Target, a hydrogenase expression/formation protein from Sutterellaceae: MPKAFNAVTAQINQLDMASHPVFKRLFGEAGFQWLTSQELENFITLDGLKMLVFADDPNERKTTLDIAVIAPELKKAFNGALTATAWADFKESRSMAARWGLRSMPVVAIFRNKDLLGAVQGLKPWDEYCSLLSEIVIRNKPVVRTIAIMPVEKQNSCDC

Starting design, a 64-residue minibinder: SYSFKEMFEKLKDPIEEVGKNKGMTPSEMVEILKKEAMKLGVPEKEAEEHAIEFVAEILRNMRQ

The predicted pose of the binder on its target:
Amino acid sequence: MPKAFNAVTAQINQLDMASHPVFKRLFGEAGFQWLTSQELENFITLDGLKMLVFADDPNERKTTLDIAVIAPELKKAFNGALTATAWADFKESRSMAARWGLRSMPVVAIFRNKDLLGAVQGLKPWDEYCSLLSEIVIRNKPVVRTIAIMPVEKQNSCDC
Amino acid sequence: SYSFKEMFEKLKDPIEEVGKNKGMTPSEMVEILKKEAMKLGVPEKEAEEHAIEFVAEILRNMRQ
Repeated sequence: MPKAFNAVTAQINQLDMASHPVFKRLFGEAGFQWLTSQELENFITLDGLKMLVFADDPNERKTTLDIAVIAPELKKAFNGALTATAWADFKESRSMAARWGLRSMPVVAIFRNKDLLGAVQGLKPWDEYCSLLSEIVIRNKPVVRTIAIMPVEKQNSCDC
Repeated sequence: SYSFKEMFEKLKDPIEEVGKNKGMTPSEMVEILKKEAMKLGVPEKEAEEHAIEFVAEILRNMRQ
């Protein structure tokens, strides 16, 4: 074989992805960064809400191109709410997403600091992405839990 | 090469036809519109760039 299998194969896949017009748009004017596992901790610890997309290799799964068209429009729709957006390296997407139990590709995940605030798993129609992500963004408020002693009846009756 | 407006006018009919098909995925829409643009003599890379922008517009209008 004329190429080193690990590094050159990953570079070839990244070059194919980066040269595709959908991904040139995504990593160019749309401002998504290409994220490897080495960069993951730095990315998710940035201040504010971050969008991270996990998806299969488009050479193996053509539906990845669908989310690649959609994701820049989602960034525009949530403009001002997101401080950064990234797209996980195709070879590492499944292993990175598994850290949060996310298995149904593609995934659009929203992080606040190190915490997964929520995620949309599986390819969705545009309107559903907008509504589901809006519900996730609302979770950007801290959940305050009272430690004080509470009667069991009070806890059971709060939602009825 | 053609601007977004020029390509939109030249491809108005296929753009409308693609947008009516609720079962078509974004990548399928891109492939169809890319091929239509290439029939006009647009190089493949440029054709796909225009097609992606047309599909982005179609997606935004589906909310309405």

The site is largely helical, with nonpolar target residues P21, V22, V69 and I70 lying among charged ones. From the binder's second helix, P26 rests against target D66, V69 and I70, while S27 hydrogen-bonds to D66. From its third helix, I52 covers target P21, V22 and R25, while E53 and R60 form salt bridges with target R25 and E73, respectively.

All structures here are predicted, and each binding outcome comes from scoring a modelled interface rather than from measurement.

## Round 1

What does S27→R do in the second helix?

Prediction: Binding is expected to weaken. Serine hydrogen-bonds to target D66 through both backbone and side chain, whereas the arginine variant has no reliable placement. Despite its complementary charge, arginine may be too long for this close approach.

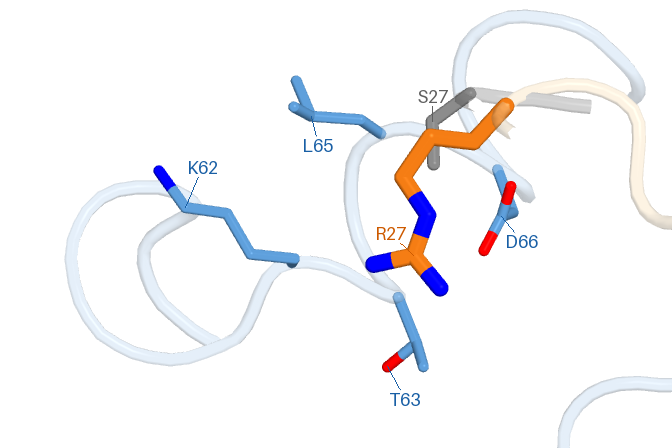
S27→R near target K62, T63, L65 and D66, with the old side chain gray, the new one orange and target residues blue. Dashes in these pictures mark polar contacts in a single prediction; only those that persist from model to model count as bonds in the text.

## Round 2

How does E49→K, a charge reversal in the third helix, fare?

Prediction: Predicted binding is essentially unchanged. Glutamate lies against target P21 and lysine finds no lasting partner, so that contact seems to matter little. The starting design remains the current lead.

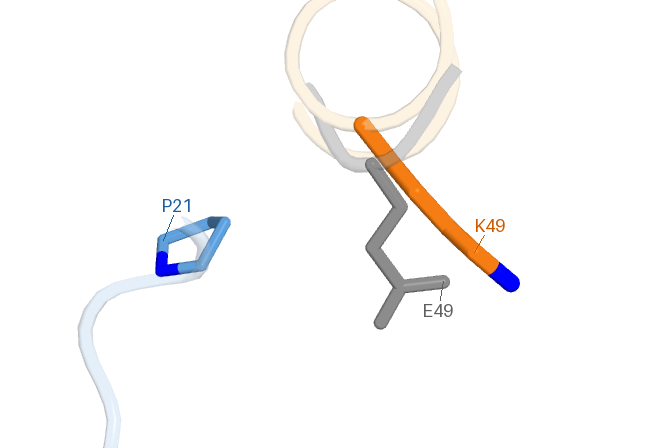
E49→K beside target P21.

## Round 3

What follows from L59→R in the third helix?

Prediction: The substitution is predicted to impair binding. Leucine grazes target V69, I70 and W126, and with arginine the binder's position becomes uncertain. This nonpolar patch probably offers a charge little compensation for shedding water.

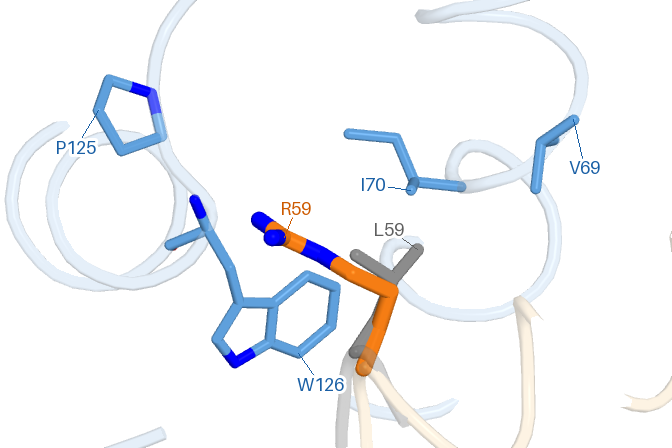
L59→R near target V69, I70, P125 and W126.

## Round 4

Does K45→E in the third helix make a difference?

Prediction: Predicted binding stays about the same, and the substitution is not kept. It removes a positive charge near target K24, but glutamate forms no stable contact in return. Binder L59 settles against target I70 without evident benefit.

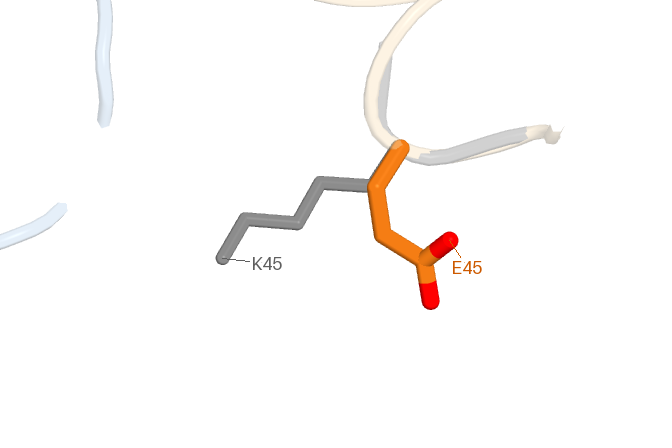
K45→E, with the old binder laid onto the new pose.

## Round 5

What happens with L59→K?

Prediction: The variant is inferior by the score. Leucine's light contacts give way to an unresolved binding mode. As with arginine, the likely problem is a charge facing target V69 and I70.

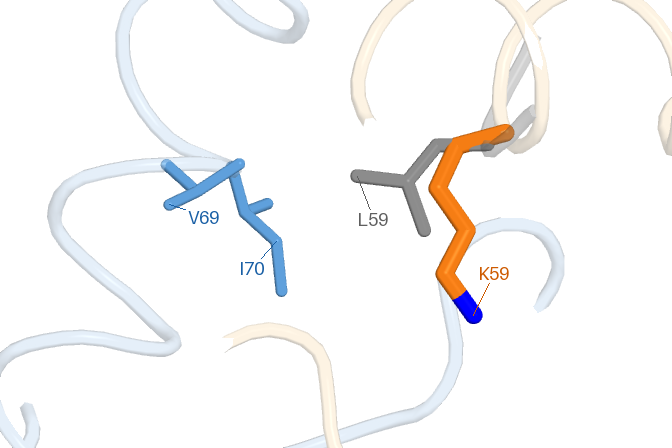
L59→K near target V69 and I70, with the variant laid onto the earlier pose.

## Round 6

How does E57→Y in the third helix affect the design?

Prediction: Predicted binding is greatly improved, and this becomes the current lead. Neither residue holds a steady contact with the target, but binder V55 now meets target V69, and binder L59 rests on target I70 and W126. The benefit appears indirect, perhaps through better seating of the helix.

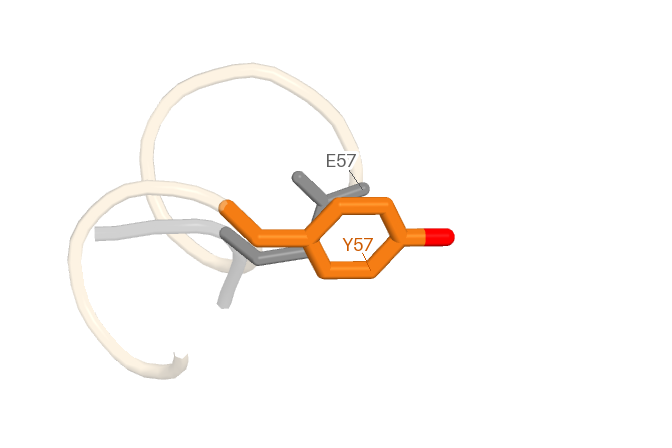
E57→Y, with no target residue close enough to draw.

## Round 7

What comes of V30→F/M38→L in the second helix?

Prediction: The pair is predicted to impair binding severely. Neither original residue consistently touches the target, yet the variant cannot be placed with confidence. The binder's own packing may be disturbed, though this round cannot separate the substitutions.

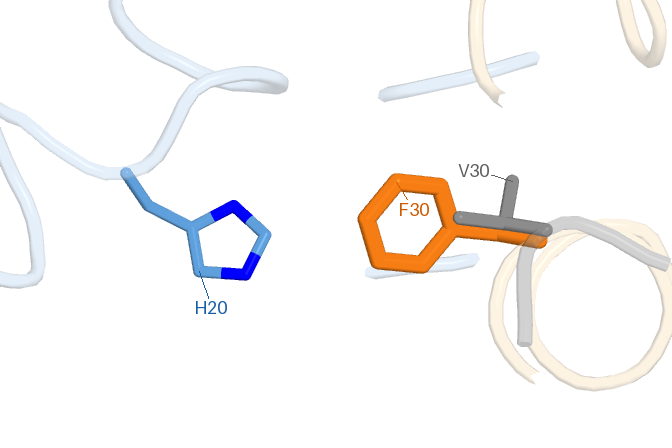
V30→F near target H20.

## Round 8

What is the effect of shortening a side chain with E49→D?

Prediction: Predicted binding is sharply reduced. In the current lead, E49 forms a salt bridge with target K24, while aspartate leaves the complex poorly defined. This particular pose may depend on glutamate's reach, although the starting design did not.

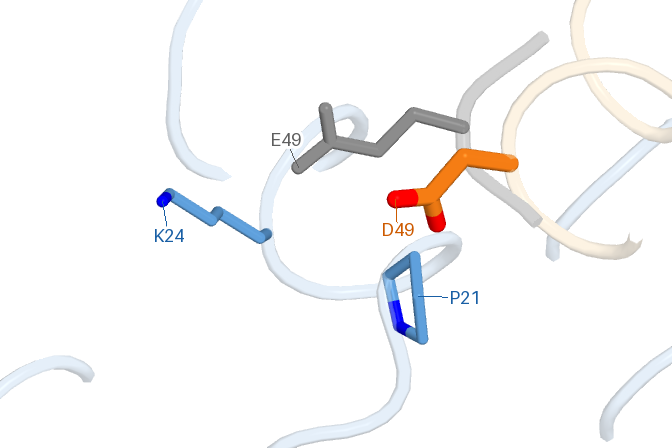
E49→D near target P21 and K24.

## Round 9

How does V30→F fare alone?

Prediction: It is far inferior by the score, again with no dependable pose, so the loss does not require M38→L. Valine has no regular target contact to lose, which suggests that the larger ring crowds its surroundings.

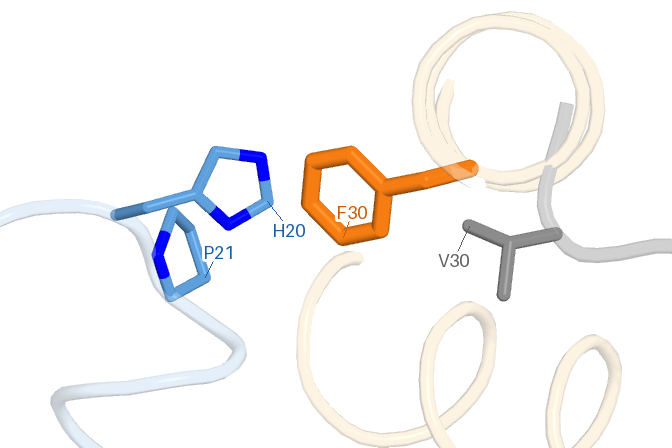
V30→F near target H20 and P21.

## Round 10

What do two tyrosines, T25→Y/V55→Y, do?

Prediction: Predicted binding is greatly reduced. Loop residue T25 only brushes target D66, while V55 in the third helix sits against target V69. The variant has no convincing placement, and either ring could be too bulky.

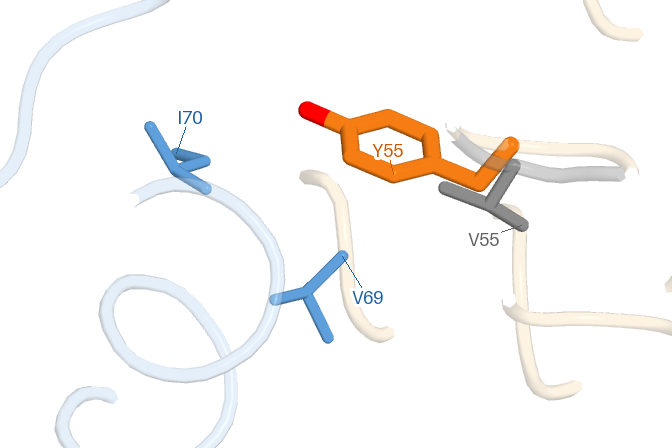
V55→Y near target V69 and I70.

## Round 11

What happens with R60→V in the third helix?

Prediction: It is predicted to impair binding strongly. Valine touches target E73 and W126 but cannot keep the salt bridge to E73. Binder P26 also loses target V69 and I70, and binder L59 loses a backbone hydrogen bond to target W126. These losses apparently outweigh removing a positive charge near target K76.

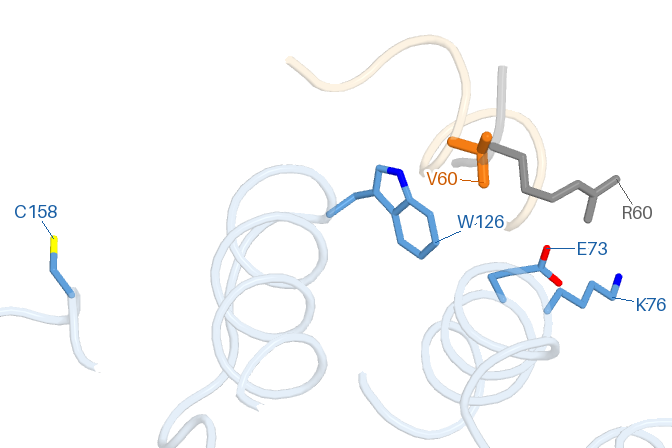
R60→V near target E73, K76, W126 and C158.

## Round 12

How does R60→Y/R63→I compare with the current lead?

Prediction: It is far inferior by the score, and its pose is uncertain. The pair replaces both the arginine bridging to target E73 and the loop arginine lying on target W126. Losing the bridge would fit round 11, but either substitution may contribute.

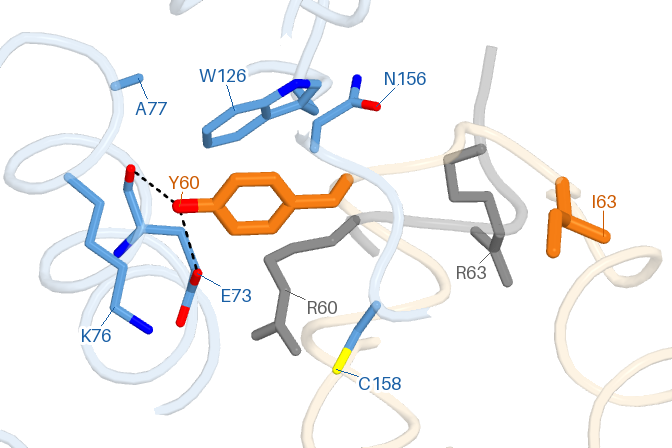
R60→Y/R63→I near target residues including E73, K76 and W126.

## Round 13

What does N61→D do late in the third helix?

Prediction: Predicted binding is much reduced. Neither side chain has a persistent target partner, but binder R63 loses its contact with target W126. A negative charge near a helix's C-terminal end is often destabilizing and might unsettle the tail.

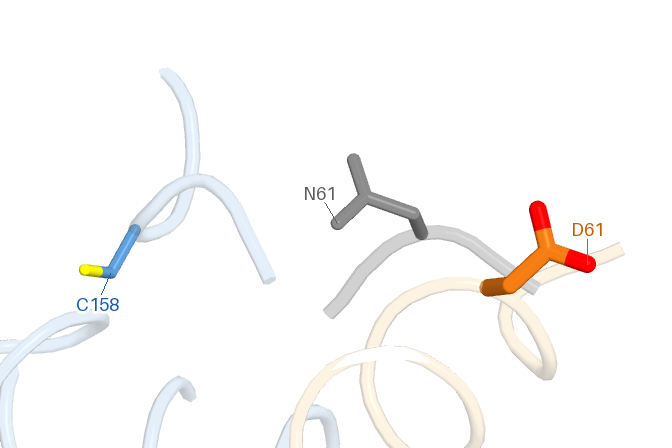
N61→D near target C158.

## Round 14

How does Q64→F at the binder's tip perform?

Prediction: It is predicted to impair binding greatly. Glutamine skims target D127 and C158, phenylalanine skims only D127, and binder L59 gains contact with target E73. These small differences do not explain the loss.

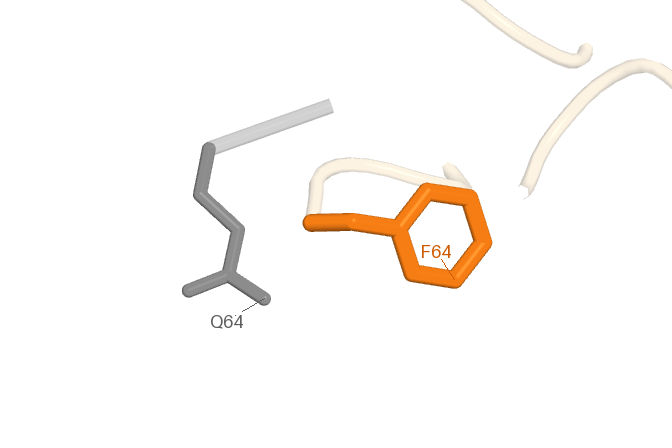
Q64→F, with the old binder laid onto the new pose.

## Round 15

What results from combining P26→V/E49→D?

Prediction: Predicted binding is improved, and both substitutions join Y57 in the current lead. The binder shifts, with V26 against target L65 and D66, where proline met D66, V69 and I70. Binder L59 picks up target V69, and binder R60 reaches target W126.

In exchange, D49 lacks the bridge to target K24, binder S27 and L59 lose their hydrogen bonds to the target, and binder E53 nears the like-charged target E73. Since E49→D alone was harmful, V26 probably enables a pose that can do without the K24 bridge.

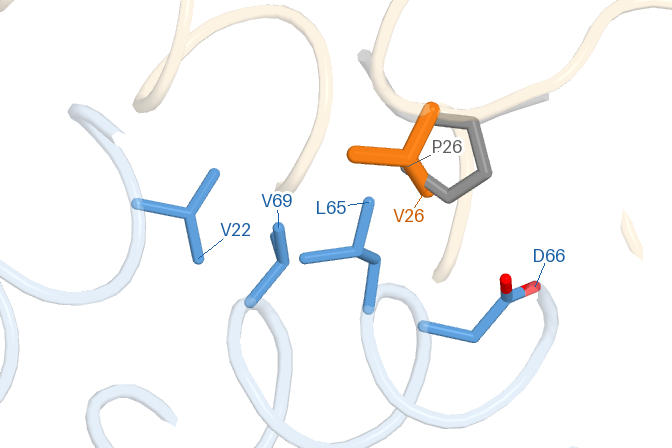
P26→V near target V22, L65, D66 and V69, with the old binder laid onto the new pose.

## Round 16

Does the isomer swap L59→I matter?

Prediction: The variant is far inferior by the score. Leucine spans target D66, V69 and I70, whereas isoleucine retains only I70. Branching nearer the backbone seems to cover this patch poorly, so being nonpolar is not enough.

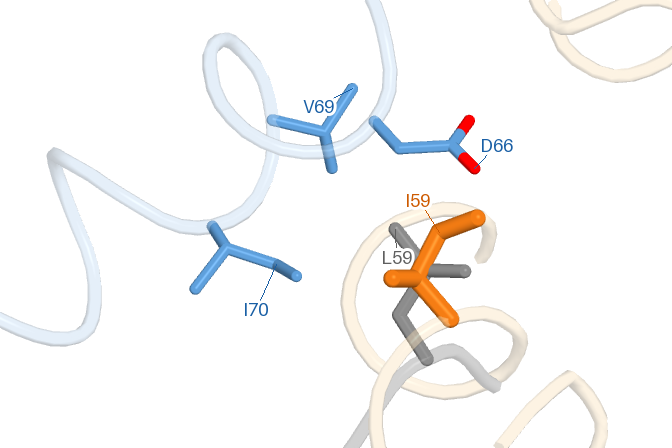
L59→I near target D66, V69 and I70.

## Round 17

What does I52→M/E53→K do in the third helix?

Prediction: Predicted binding is heavily reduced. Methionine keeps target P21 and V22 but loses R25, and lysine gives up glutamate's salt bridges with target R25 and K76. The pose shifts, restoring binder S27's hydrogen bonds to target D66, while binder V26 trades target L65 for I70 and binder L59 leaves target V69. The charge reversal is a plausible cause but is not tested alone.

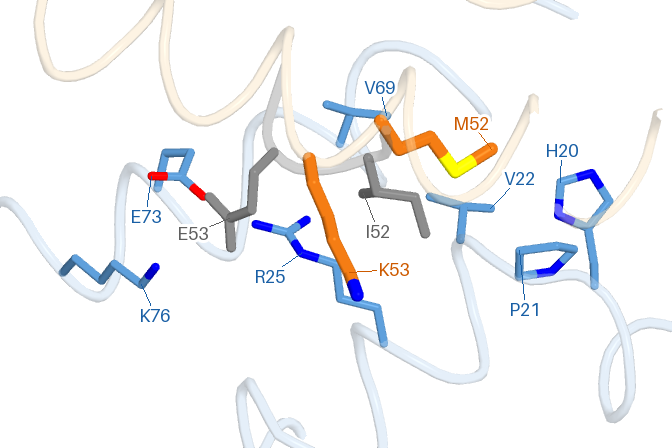
I52→M/E53→K near target residues including P21, V22, R25 and K76.

## Round 18

How does the polar substitution I52→Q fare?

Prediction: It is predicted to impair binding substantially. Glutamine still touches target V22 and R25 and adds hydrogen bonds to R25 and the P21 backbone. Those bonds apparently cannot replace isoleucine's nonpolar fit against P21, and binder L59 also loses target V69.

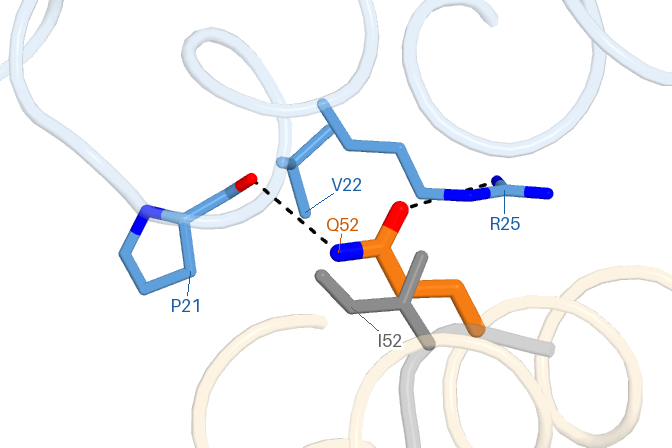
I52→Q near target P21, V22 and R25.

## Round 19

What happens with an aromatic ring, L59→F?

Prediction: The variant is superior by the score and becomes the current lead. Phenylalanine meets target D66, V69 and I70, as leucine does, and binder Q64 now rests on target D127. The broad ring may cover the same patch more fully.

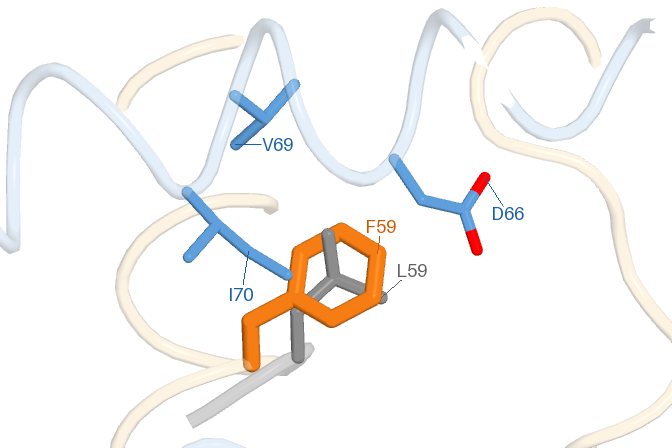
L59→F near target D66, V69 and I70.

## The resulting design

The best design carries P26→V/E49→D/E57→Y/L59→F. Its modelled interface is confident, and its predicted binding is greatly improved over the start.

Sequence: SYSFKEMFEKLKDPIEEVGKNKGMTVSEMVEILKKEAMKLGVPEKEAEDHAIEFVAYIFRNMRQ

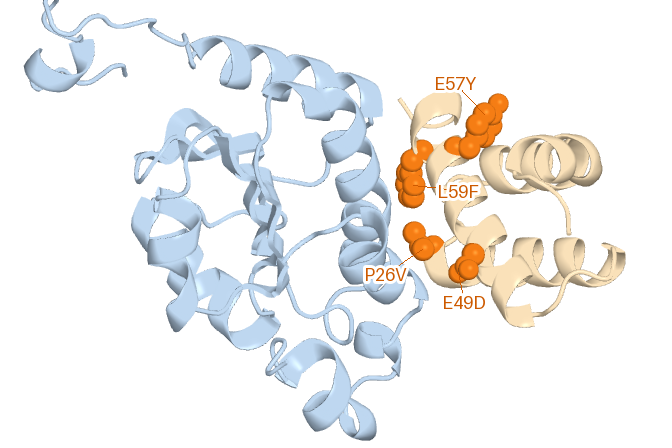
The whole complex, with the target pale blue, the binder pale orange and side chains that differ from the start as orange spheres.

## What does this target want from a binder?

The predictions favor a nonpolar center: binder F59 over target V69 and I70, V55 against target V69, V26 beside target L65, D66 and V69, and I52 on target P21 and V22. Around it they favor complementary charges, with binder E53 pairing with target R25 and binder R60 with target E73. Small, polar S27 ends up hydrogen-bonded to target H20, and binder R63 makes a backbone hydrogen bond with target W126. Tyrosine is favored at binder position 57 despite lacking a steady contact.

On the binder, the predictions disfavor a positive charge or isoleucine at 59, glutamine at 52, arginine at 27 and loss of the arginine at 60. They also argue against phenylalanine at 30 or 64 and aspartate at 61, and they accept aspartate at 49 only alongside V26.